# Antibody substitutions against an acetyltransferase

The target is an acetyltransferase: MDINIRELHTLEEWTQSFEVMKALRTNLSLESYLSLRQVMTQEGYQLFGLYAEGELVSLAGIRLCTNLYNGRHVFIYDLVTSPHHRSHGYGERLLTSIHEYGREQGAVLVALESGVARKDAHRFYEERMGYTRRSYSFRKEI

The starting antibody Fv, numbered sequentially along its heavy (H:) and light (L:) chains: VH: QVQLVQSGAEVKKPGASVKVSCKAFGYTSTGFKIHWVRQAPGQGLEWVGWINIEDGKTNYAQKFQGRVTMTRDTSISTAYMELSRLRSDDTAVYYCARQSSILDYLPIWGQGTMVTVSS VL: DIQMTQSPSSVSASVGDRVTIACRASESISFYLNWYQQRPGKAPQLLIYAADNLQSGVPSRFSGSGSGTDFTLTINSLQPEDFATYYCQQSSKWSSTFGGGTKLEIK

Modelled complex:
């Protein structure tokens, strides 16, 4: 069992990660994914991949943030495991490593949003990973 | 707080072996690497190798291949580095350092162990 | 093993100066380059990871740049506590290598 977690930086690495990310962002095109890459990374977004036996199986997109209500924290924008590799604990393993990375970088908490219909994800965060529900997320198109 | 505490200074003769320990405190994860880095008096840092605490896998710098053995005891959260066939130019401070959980940098270092090899 | 060449080996500077330290890898290491500071008698301390990310608690006068084979550490407006030895470190593959170090001395 050979597990390797690393950050994806280059255009090629992001391109090769697209099919895994698309499992979460189902309406995402490759063109949109790659065109947003530079802006997102300039804003502090970091994309991490978990490789099992050399195959990319799980992704986490995060940002080290500071704001008035969370202080220094990790915000998780994207967490997804390839459908072909679910039930192996890869998402948990990747998320655990991100929690430790946050601590190394002075974060005092980790925060995320999950769609209201994603019941399996809610159980994973709350029951498996120890997250608590804190507030509602409101969005308006403008 | 995460901390690495190393065993005390050693004085050895040429041809002997030395085994330095590095005990980890305050860690909650098990999937991390401990690196060993040495520094001869007045000299720079020299990477010796790493051991993965979870599975015991090792990787050694080419210079030390065949003379160094790294082991661990997960029950007491301790890594070991043993260097054999000591020479006077092995005199150095030997540091252990923990690799980041997700990246390749070394955020936590032990205090160092002075190993002196003299006839 | 990947060779790391660090230059200069020493530099003499005054408080308030800007100093740039270079590190070159013998083959591409992408962004897998870290910088450490070591004060006399102390263990090294991480300053910068992944070429340009400041470790938590490191002052903003420190910055890193570069990718591939050529990297730099820049210290803007030197302070008395910055006089120390600086090392780059790569670990882009299964092994790791340190540069030879740069000693920053007060002029």
């Amino acid at each position: 069992m050979d597990i390797n977690i690393r950050e994806l930086h280059t255009l090629e690495e992001w391109t090769q990660s697209f099919e895994v990310m698309k499992a979460l962002r189902t309406n995402l095109s490759l063109e949109s994914y790659l065109s947003l890459r530079q802006v997102m990374t300039q804003e502090g977004y970091q994309l991490f991949g978990l490789y099992a036996e050399g195959e990319l199986v799980s992704l986490a997109g995060i940002r080290l943030c500071t704001n008035l209500y969370n202080g220094r924290h990790v915000f998780i924008y994207d967490l997804v495991t390839s459908p072909h590799h679910r039930s192996h604990g890869y998402g948990e393993r990747l998320l655990t490593s991100i929690h430790e990375y946050g601590r190394e970088q002075g974060a005092v908490l980790v925060a995320l949003e999950s769609g209201v219909a994603r019941k399996d994800a809610h159980r994973f965060y709350e029951e498996r990973m120890g997250y608590t529900r804190r507030s509602y997320s409101f969005r308006k198109e403008i | 707080q995460v901390q690495l505490v190393q065993s005390g200074a050693e004085v050895k003769k040429p041809g002997a072996s030395v085994k330095v320990s590095c005990k980890a405190f305050g860690y909650t994860s098990t999937g991390f690497k401990i690196h060993w880095v040495r520094q001869a008096p007045g000299q720079g840092l020299e990477w010796v190798g790493w051991i993965n605490i979870e599975d015991g896998k090792t990787n050694y710098a080419q210079k030390f291949q065949g003379r160094v053995t790294m082991t661990r005891d997960t029950s007491i959260s301790t890594a070991y580095m043993e260097l054999s066939r000591l020479r006077s130019d092995d005199t150095a401070v030997y540091y252990c350092a923990r690799q980041s959980s997700i990246l390749d940098y070394l955020p936590i270092w032990g205090q160092g162990t002075m190993v002196t090899v003299s006839s | 093993d990947i060779q790391m060449t660090q230059s200069p080996s020493s530099v003499s500077a005054s408080v308030g100066d800007r100093v740039t330290i270079a590190c070159r890898a013998s083959e591409s290491i992408s962004f897998y380059l870290n910088w450490y500071q070591q004060r006399p008698g102390k263990a090294p301390q991480l300053l910068i990871y992944a070429a340009d990310n400041l470790q938590s608690g490191v002052p903003s006068r420190f910055s890193g740049s570069g990718s591939g084979t050529d990297f730099t550490l820049t210290i803007n407006s030197l302070q008395p506590e910055d006089f120390a030895t600086y090392y780059c470190q790569q670990s882009s593959k299964w092994s790791s290598t340190f540069g030879g170090g740069t000693k920053l001395e007060i002029k």

All structures and effects here are computed predictions, and none has been checked by experiment.

## L:Y32P + L:S56I

Problem: What do proline in CDR-L1 and isoleucine in CDR-L2 do?

Solution: The pair is expected to hurt. Proline restricts the backbone and isoleucine removes a hydroxyl, but neither antibody docks reliably, so contacts offer no explanation. The starting Fv remains the working design.

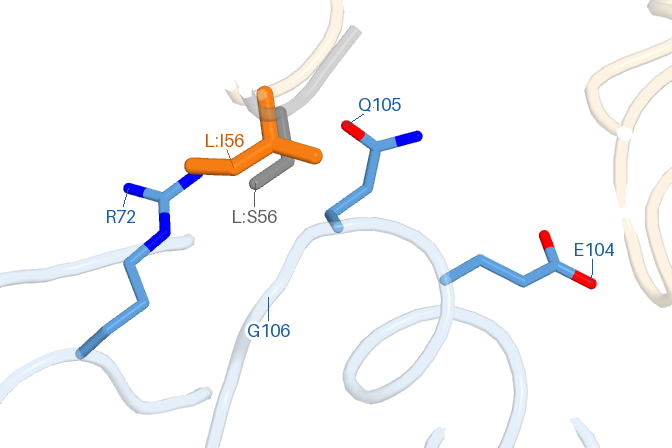
L:S56I with target Glu104, Gln105 and Gly106, showing the old side chain in gray, the new in orange and target residues in blue. These views use one predicted model apiece and draw its polar contacts as dashes; the discussion ignores those that don't recur across predictions.

## L:Y32F

Problem: How does removing just the hydroxyl of L:Tyr32 affect binding?

Solution: Predicted affinity falls, although the aromatic ring survives. With the binding mode still uncertain, no particular contact can be blamed.

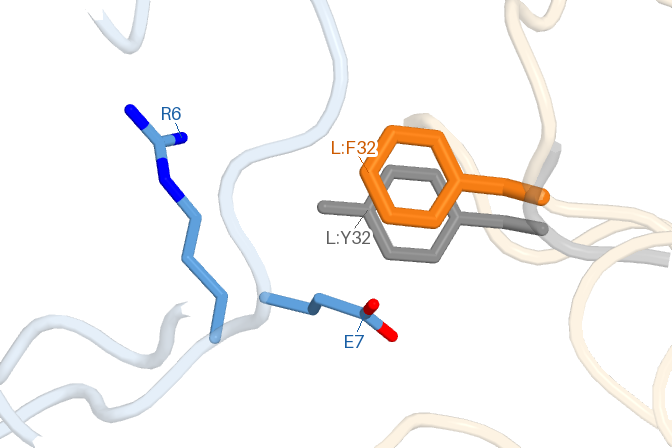
L:Y32F with target Arg6 and Glu7.

## H:G31A + L:Y49R

Problem: What follows from adding a methyl group in CDR-H1 and a positive charge in the light framework?

Solution: Predicted binding is weaker. The mutant has no dependable placement either, leaving the cause open.

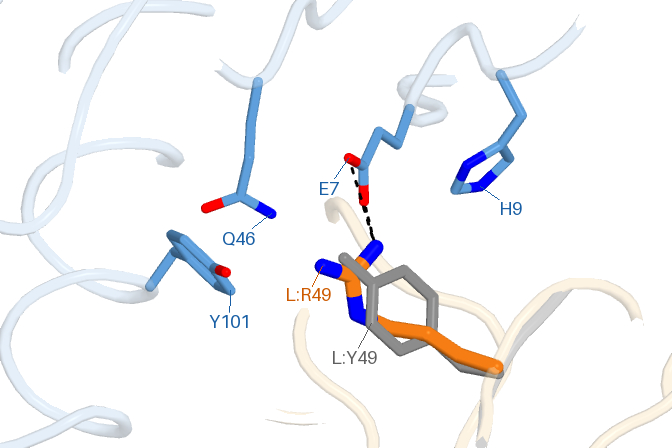
L:Y49R with target Glu7, Gln46 and Tyr101, the old binder overlaid on the new pose.

## H:R98W + L:F31L

Problem: How does tryptophan at the base of CDR-H3 fare alongside leucine in CDR-L1?

Solution: The combination is predicted to be harmful. One site loses a charge and the other a ring, but the docking is too uncertain to interpret.

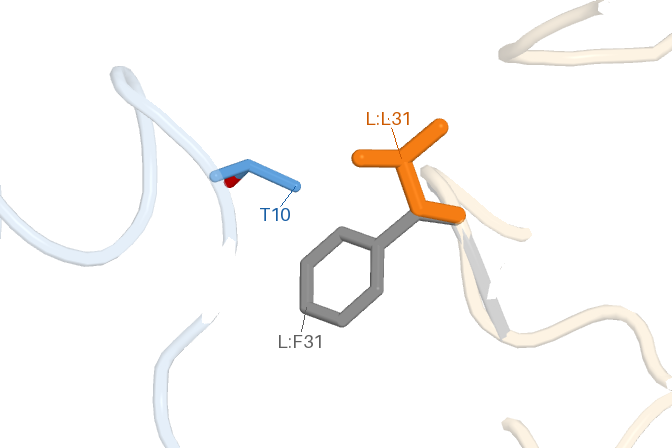
L:F31L with target Thr10, the old binder overlaid on the new pose.

## L:N53R

Problem: What happens when a short, neutral CDR-L2 side chain becomes long and positive?

Solution: Predicted affinity rises sharply. The antibody now takes a defined position, with L:Arg53 forming a salt bridge to target Glu7 and resting against Gln46. Arginine's reach and charge probably supply an anchor that asparagine cannot. This mutant becomes the working design.

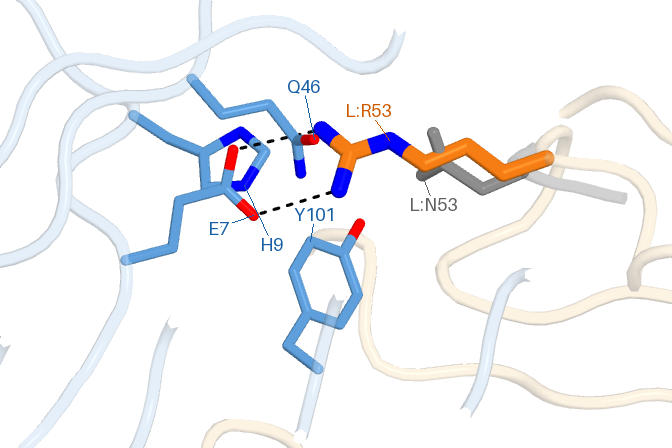
L:N53R with target Glu7, His9 and Gln46.

## H:Y27W + H:Y105R

Problem: What comes of exchanging tyrosines for tryptophan in CDR-H1 and arginine in CDR-H3?

Solution: This is expected to hurt badly, and the defined placement disappears. H:Tyr27 only grazes target Arg103, whereas H:Tyr105 lies against Tyr101 and hydrogen-bonds to Glu104 and Gln105 on a target helix. Losing that ring and its bonds seems the likelier cause, though neither substitution is tested alone.

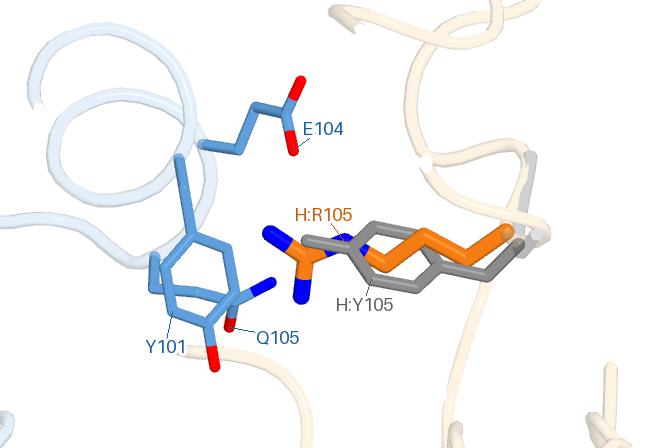
H:Y105R with target Tyr101, Glu104 and Gln105, the mutant overlaid on the earlier pose.

## H:E54N + L:R53L

Problem: What is the effect of removing a charge from both CDR-H2 and CDR-L2?

Solution: Predicted binding is far weaker, and docking becomes unreliable. H:Glu54 has no consistent partner in the working design, but L:Arg53 pairs with target Glu7. Leucine cannot form that salt bridge, which plausibly explains much of the loss.

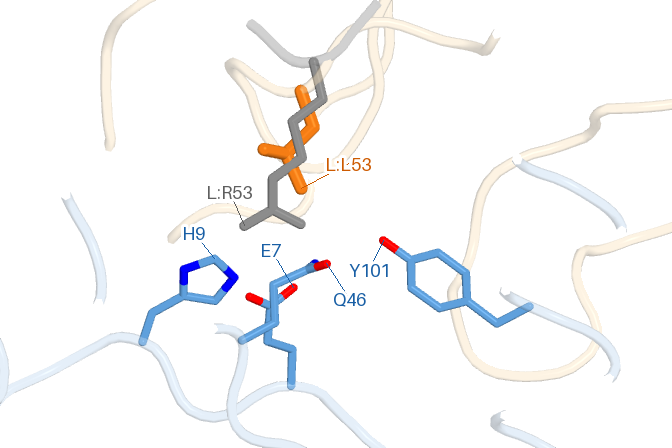
L:R53L with target Glu7, His9 and Gln46.

## H:Y27D + H:I102V

Problem: How do an acid in CDR-H1 and a smaller hydrophobic residue in CDR-H3 perform?

Solution: Together they are predicted to boost binding. H:Asp27 turns a glancing contact with target Arg103 into a salt bridge. H:Val102 keeps isoleucine's packing against target Ile5, Phe48, Ser97 and Tyr101, but no longer reaches Ile98. Either the charge pair or an easier fit could be responsible. Both substitutions enter the working design.

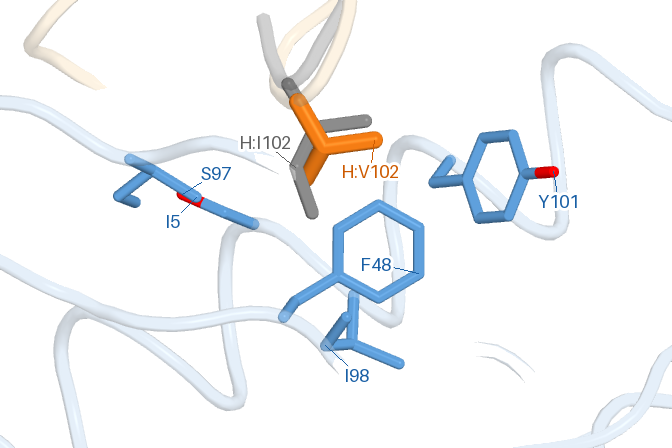
H:I102V with target Ile5, Phe48, Ser97, Ile98 and Tyr101.

## L:R53N

Problem: With those heavy-chain changes present, what does restoring asparagine in CDR-L2 do?

Solution: Predicted affinity falls steeply. In the working design, L:Arg53 forms a salt bridge with target Glu7 and hydrogen-bonds to His9 and Gln46. This substitution alone leaves the antibody without a clear placement, supporting arginine's role as an anchor.

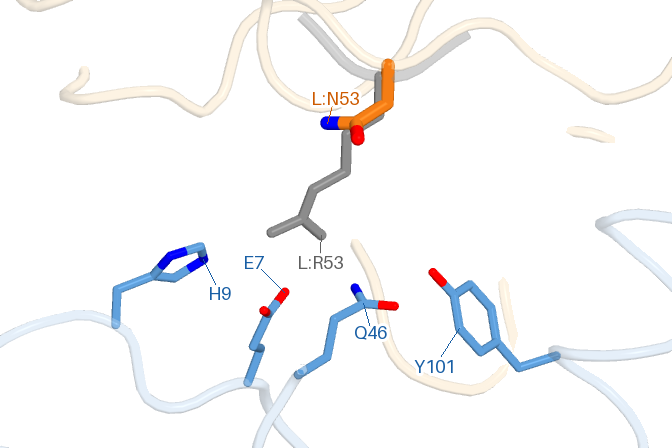
L:R53N with target Glu7, His9 and Gln46.

## H:V102I + L:R53N

Problem: What if isoleucine returns to CDR-H3 along with that asparagine?

Solution: The pair is predicted to be very harmful. Neither the packing of H:Val102 around target Phe48 nor the bridge to Glu7 has a reliable counterpart in the mutant. L:R53N causes a large drop by itself, so little can be concluded about isoleucine.

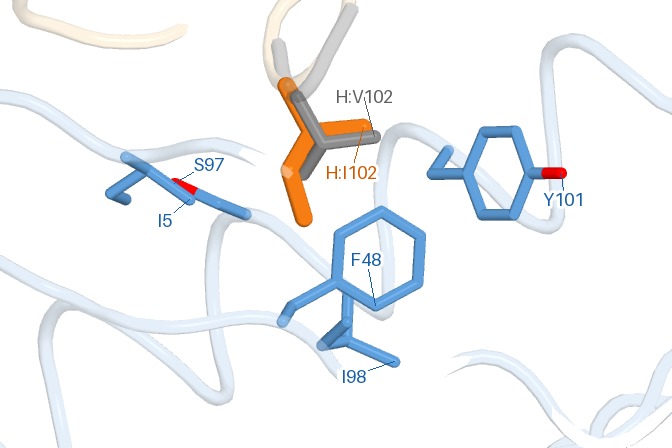
H:V102I with target Ile5, Phe48 and Tyr101.

## L:Y49G + L:R53A

Problem: What results from trimming a framework tyrosine and the nearby CDR-L2 arginine?

Solution: The trimming is predicted to diminish binding greatly. L:Tyr49 hydrogen-bonds to target Tyr101 and sits against both it and Gln105. Glycine has no side chain to do this, and alanine cannot replace arginine's bonds to target Glu7, His9 and Gln46. Both losses may contribute to the mutant's uncertain docking.

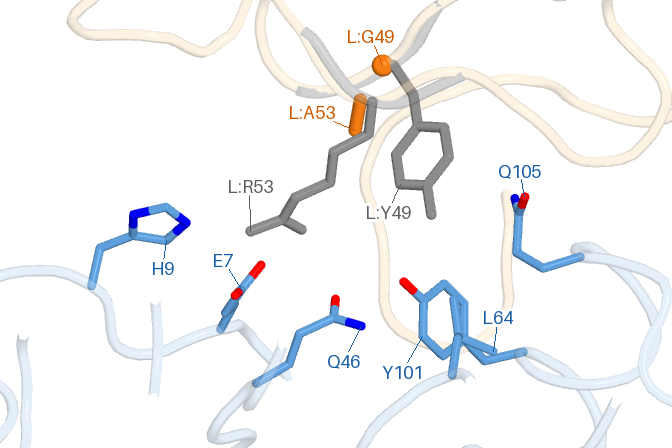
L:Y49G + L:R53A with target Glu7, Tyr101 and Gln105, the mutant overlaid on the earlier pose.

## L:F31L + L:Y49Q

Problem: How do leucine and glutamine compare with two light-chain aromatics?

Solution: Predicted binding is much weaker, with no trustworthy placement. The substitutions remove the rings that meet target His9 (L:Phe31) and Tyr101 and Gln105 (L:Tyr49). Flat aromatic surface seems to matter at one or both sites, even with L:Arg53 present.

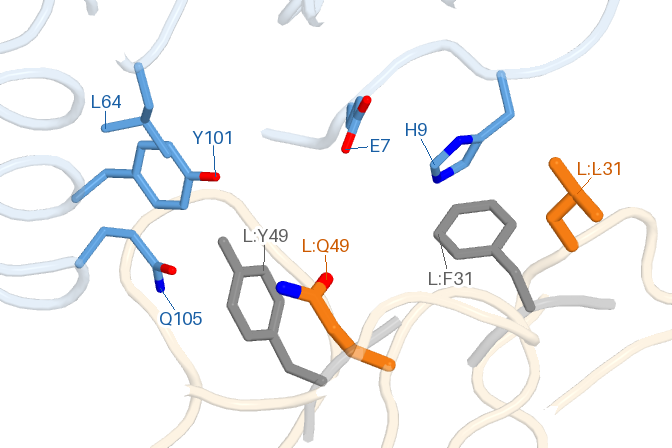
L:F31L + L:Y49Q with target His9, Tyr101 and Gln105.

## H:S101N + L:S56T

Problem: What happens when serines in CDR-H3 and CDR-L2 grow but stay polar?

Solution: The change is expected to hurt considerably. H:Ser101 hydrogen-bonds to the target backbone at Ser97 and Tyr101, packs against Ser97 and Glu100, and bonds through its own backbone to Glu104. Asparagine keeps only the Glu100 packing, perhaps because it is too large to sit so close to the helix.

L:Thr56 touches target Gln105 and Gly106 but lacks serine's hydrogen bonds to Gln105. H:Arg98 also loses its packing against target Glu100.

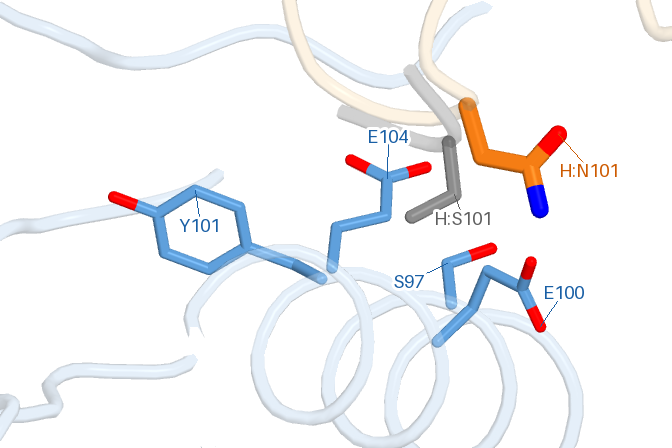
H:S101N with target Ser97, Glu100, Tyr101 and Glu104.

## H:S101G

Problem: What if that CDR-H3 serine loses its side chain instead?

Solution: Predicted affinity falls. Glycine merely brushes target Ile5, Ser97, Glu100 and Glu104, with none of serine's hydrogen bonds, and H:Arg98 again stops packing against Glu100. Small size alone appears insufficient: the hydroxyl probably matters, and glycine may also loosen the loop.

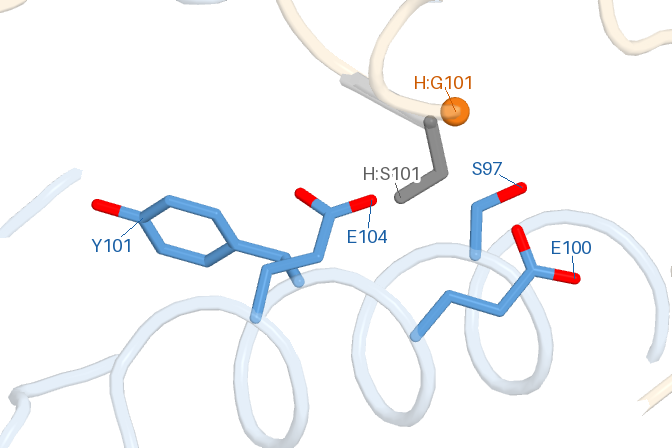
H:S101G with target Ser97, Glu100, Tyr101 and Glu104.

## H:S29Y + H:G31Y

Problem: How does CDR-H1 fare with tyrosines in place of two small residues?

Solution: The pair is expected to help. Where serine and glycine hardly reach the target helix, H:Tyr29 covers Thr96, Ser97 and Glu100 and hydrogen-bonds to Ser97, while H:Tyr31 leans on Arg93.

In exchange, H:Arg98 loses its packing against target Glu100 and its salt bridge to Glu104, and L:Ser56 loses its bond to the backbone of Gln105. The added surface apparently outweighs these costs, and both tyrosines join the working design.

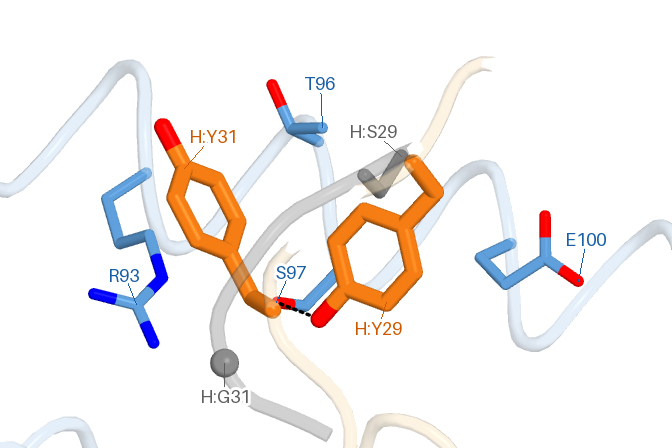
H:S29Y + H:G31Y with target Arg93, Thr96, Ser97 and Glu100.

## L:R53Y + L:Q55H

Problem: What do two polar rings do in CDR-L2?

Solution: They are predicted to diminish binding. L:Tyr53 only skims target Gly44 and Gln46, giving up the Glu7 salt bridge and Gln46 hydrogen bond. L:His55 keeps glutamine's bond to target Gln105 but not the one to the backbone of Glu104. H:Asp27 also ends up near target Glu100, where like charges may repel. The working design stays unchanged.

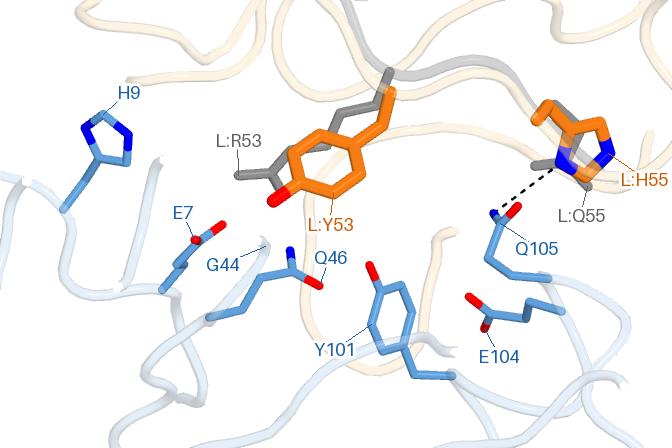
L:R53Y + L:Q55H with target Glu7, Gly44, Gln46, Glu104 and Gln105.

## The final design and what the target wants

The best design carries H:Y27D + H:S29Y + H:G31Y + H:I102V + L:N53R: VH: QVQLVQSGAEVKKPGASVKVSCKAFGDTYTYFKIHWVRQAPGQGLEWVGWINIEDGKTNYAQKFQGRVTMTRDTSISTAYMELSRLRSDDTAVYYCARQSSVLDYLPIWGQGTMVTVSS VL: DIQMTQSPSSVSASVGDRVTIACRASESISFYLNWYQQRPGKAPQLLIYAADRLQSGVPSRFSGSGSGTDFTLTINSLQPEDFATYYCQQSSKWSSTFGGGTKLEIK

Its predicted binding is far stronger than the starting Fv's, with moderate confidence in the modelled interface.

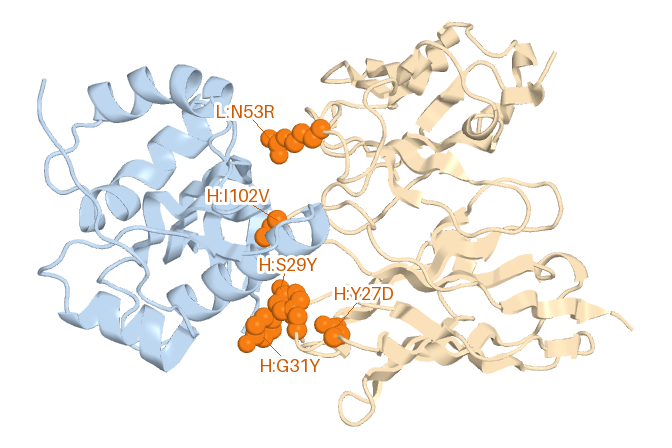
The final complex, with the target pale blue, the binder pale orange and substituted side chains as orange spheres.

The predictions most clearly favor a long, positive side chain, L:Arg53, opposite target Glu7. They also favor a small hydroxyl-bearing residue, H:Ser101, against the target helix. Beside it, hydrophobic H:Val102 and H:Leu103 cover target Phe48.

Aromatics appear preferred at H:Tyr29, H:Tyr31, H:Tyr105, L:Phe31 and L:Tyr49, although that evidence comes from paired substitutions. Polar L:Gln55 and L:Ser56 hold target Gln105, while H:Glu54, H:Lys57 and H:Arg98 meet opposite charges at target Arg93, Asp2 and Glu100, respectively.

The predictions argue against neutralizing L:Arg53, resizing H:Ser101 or removing the tyrosines that surround target Tyr101.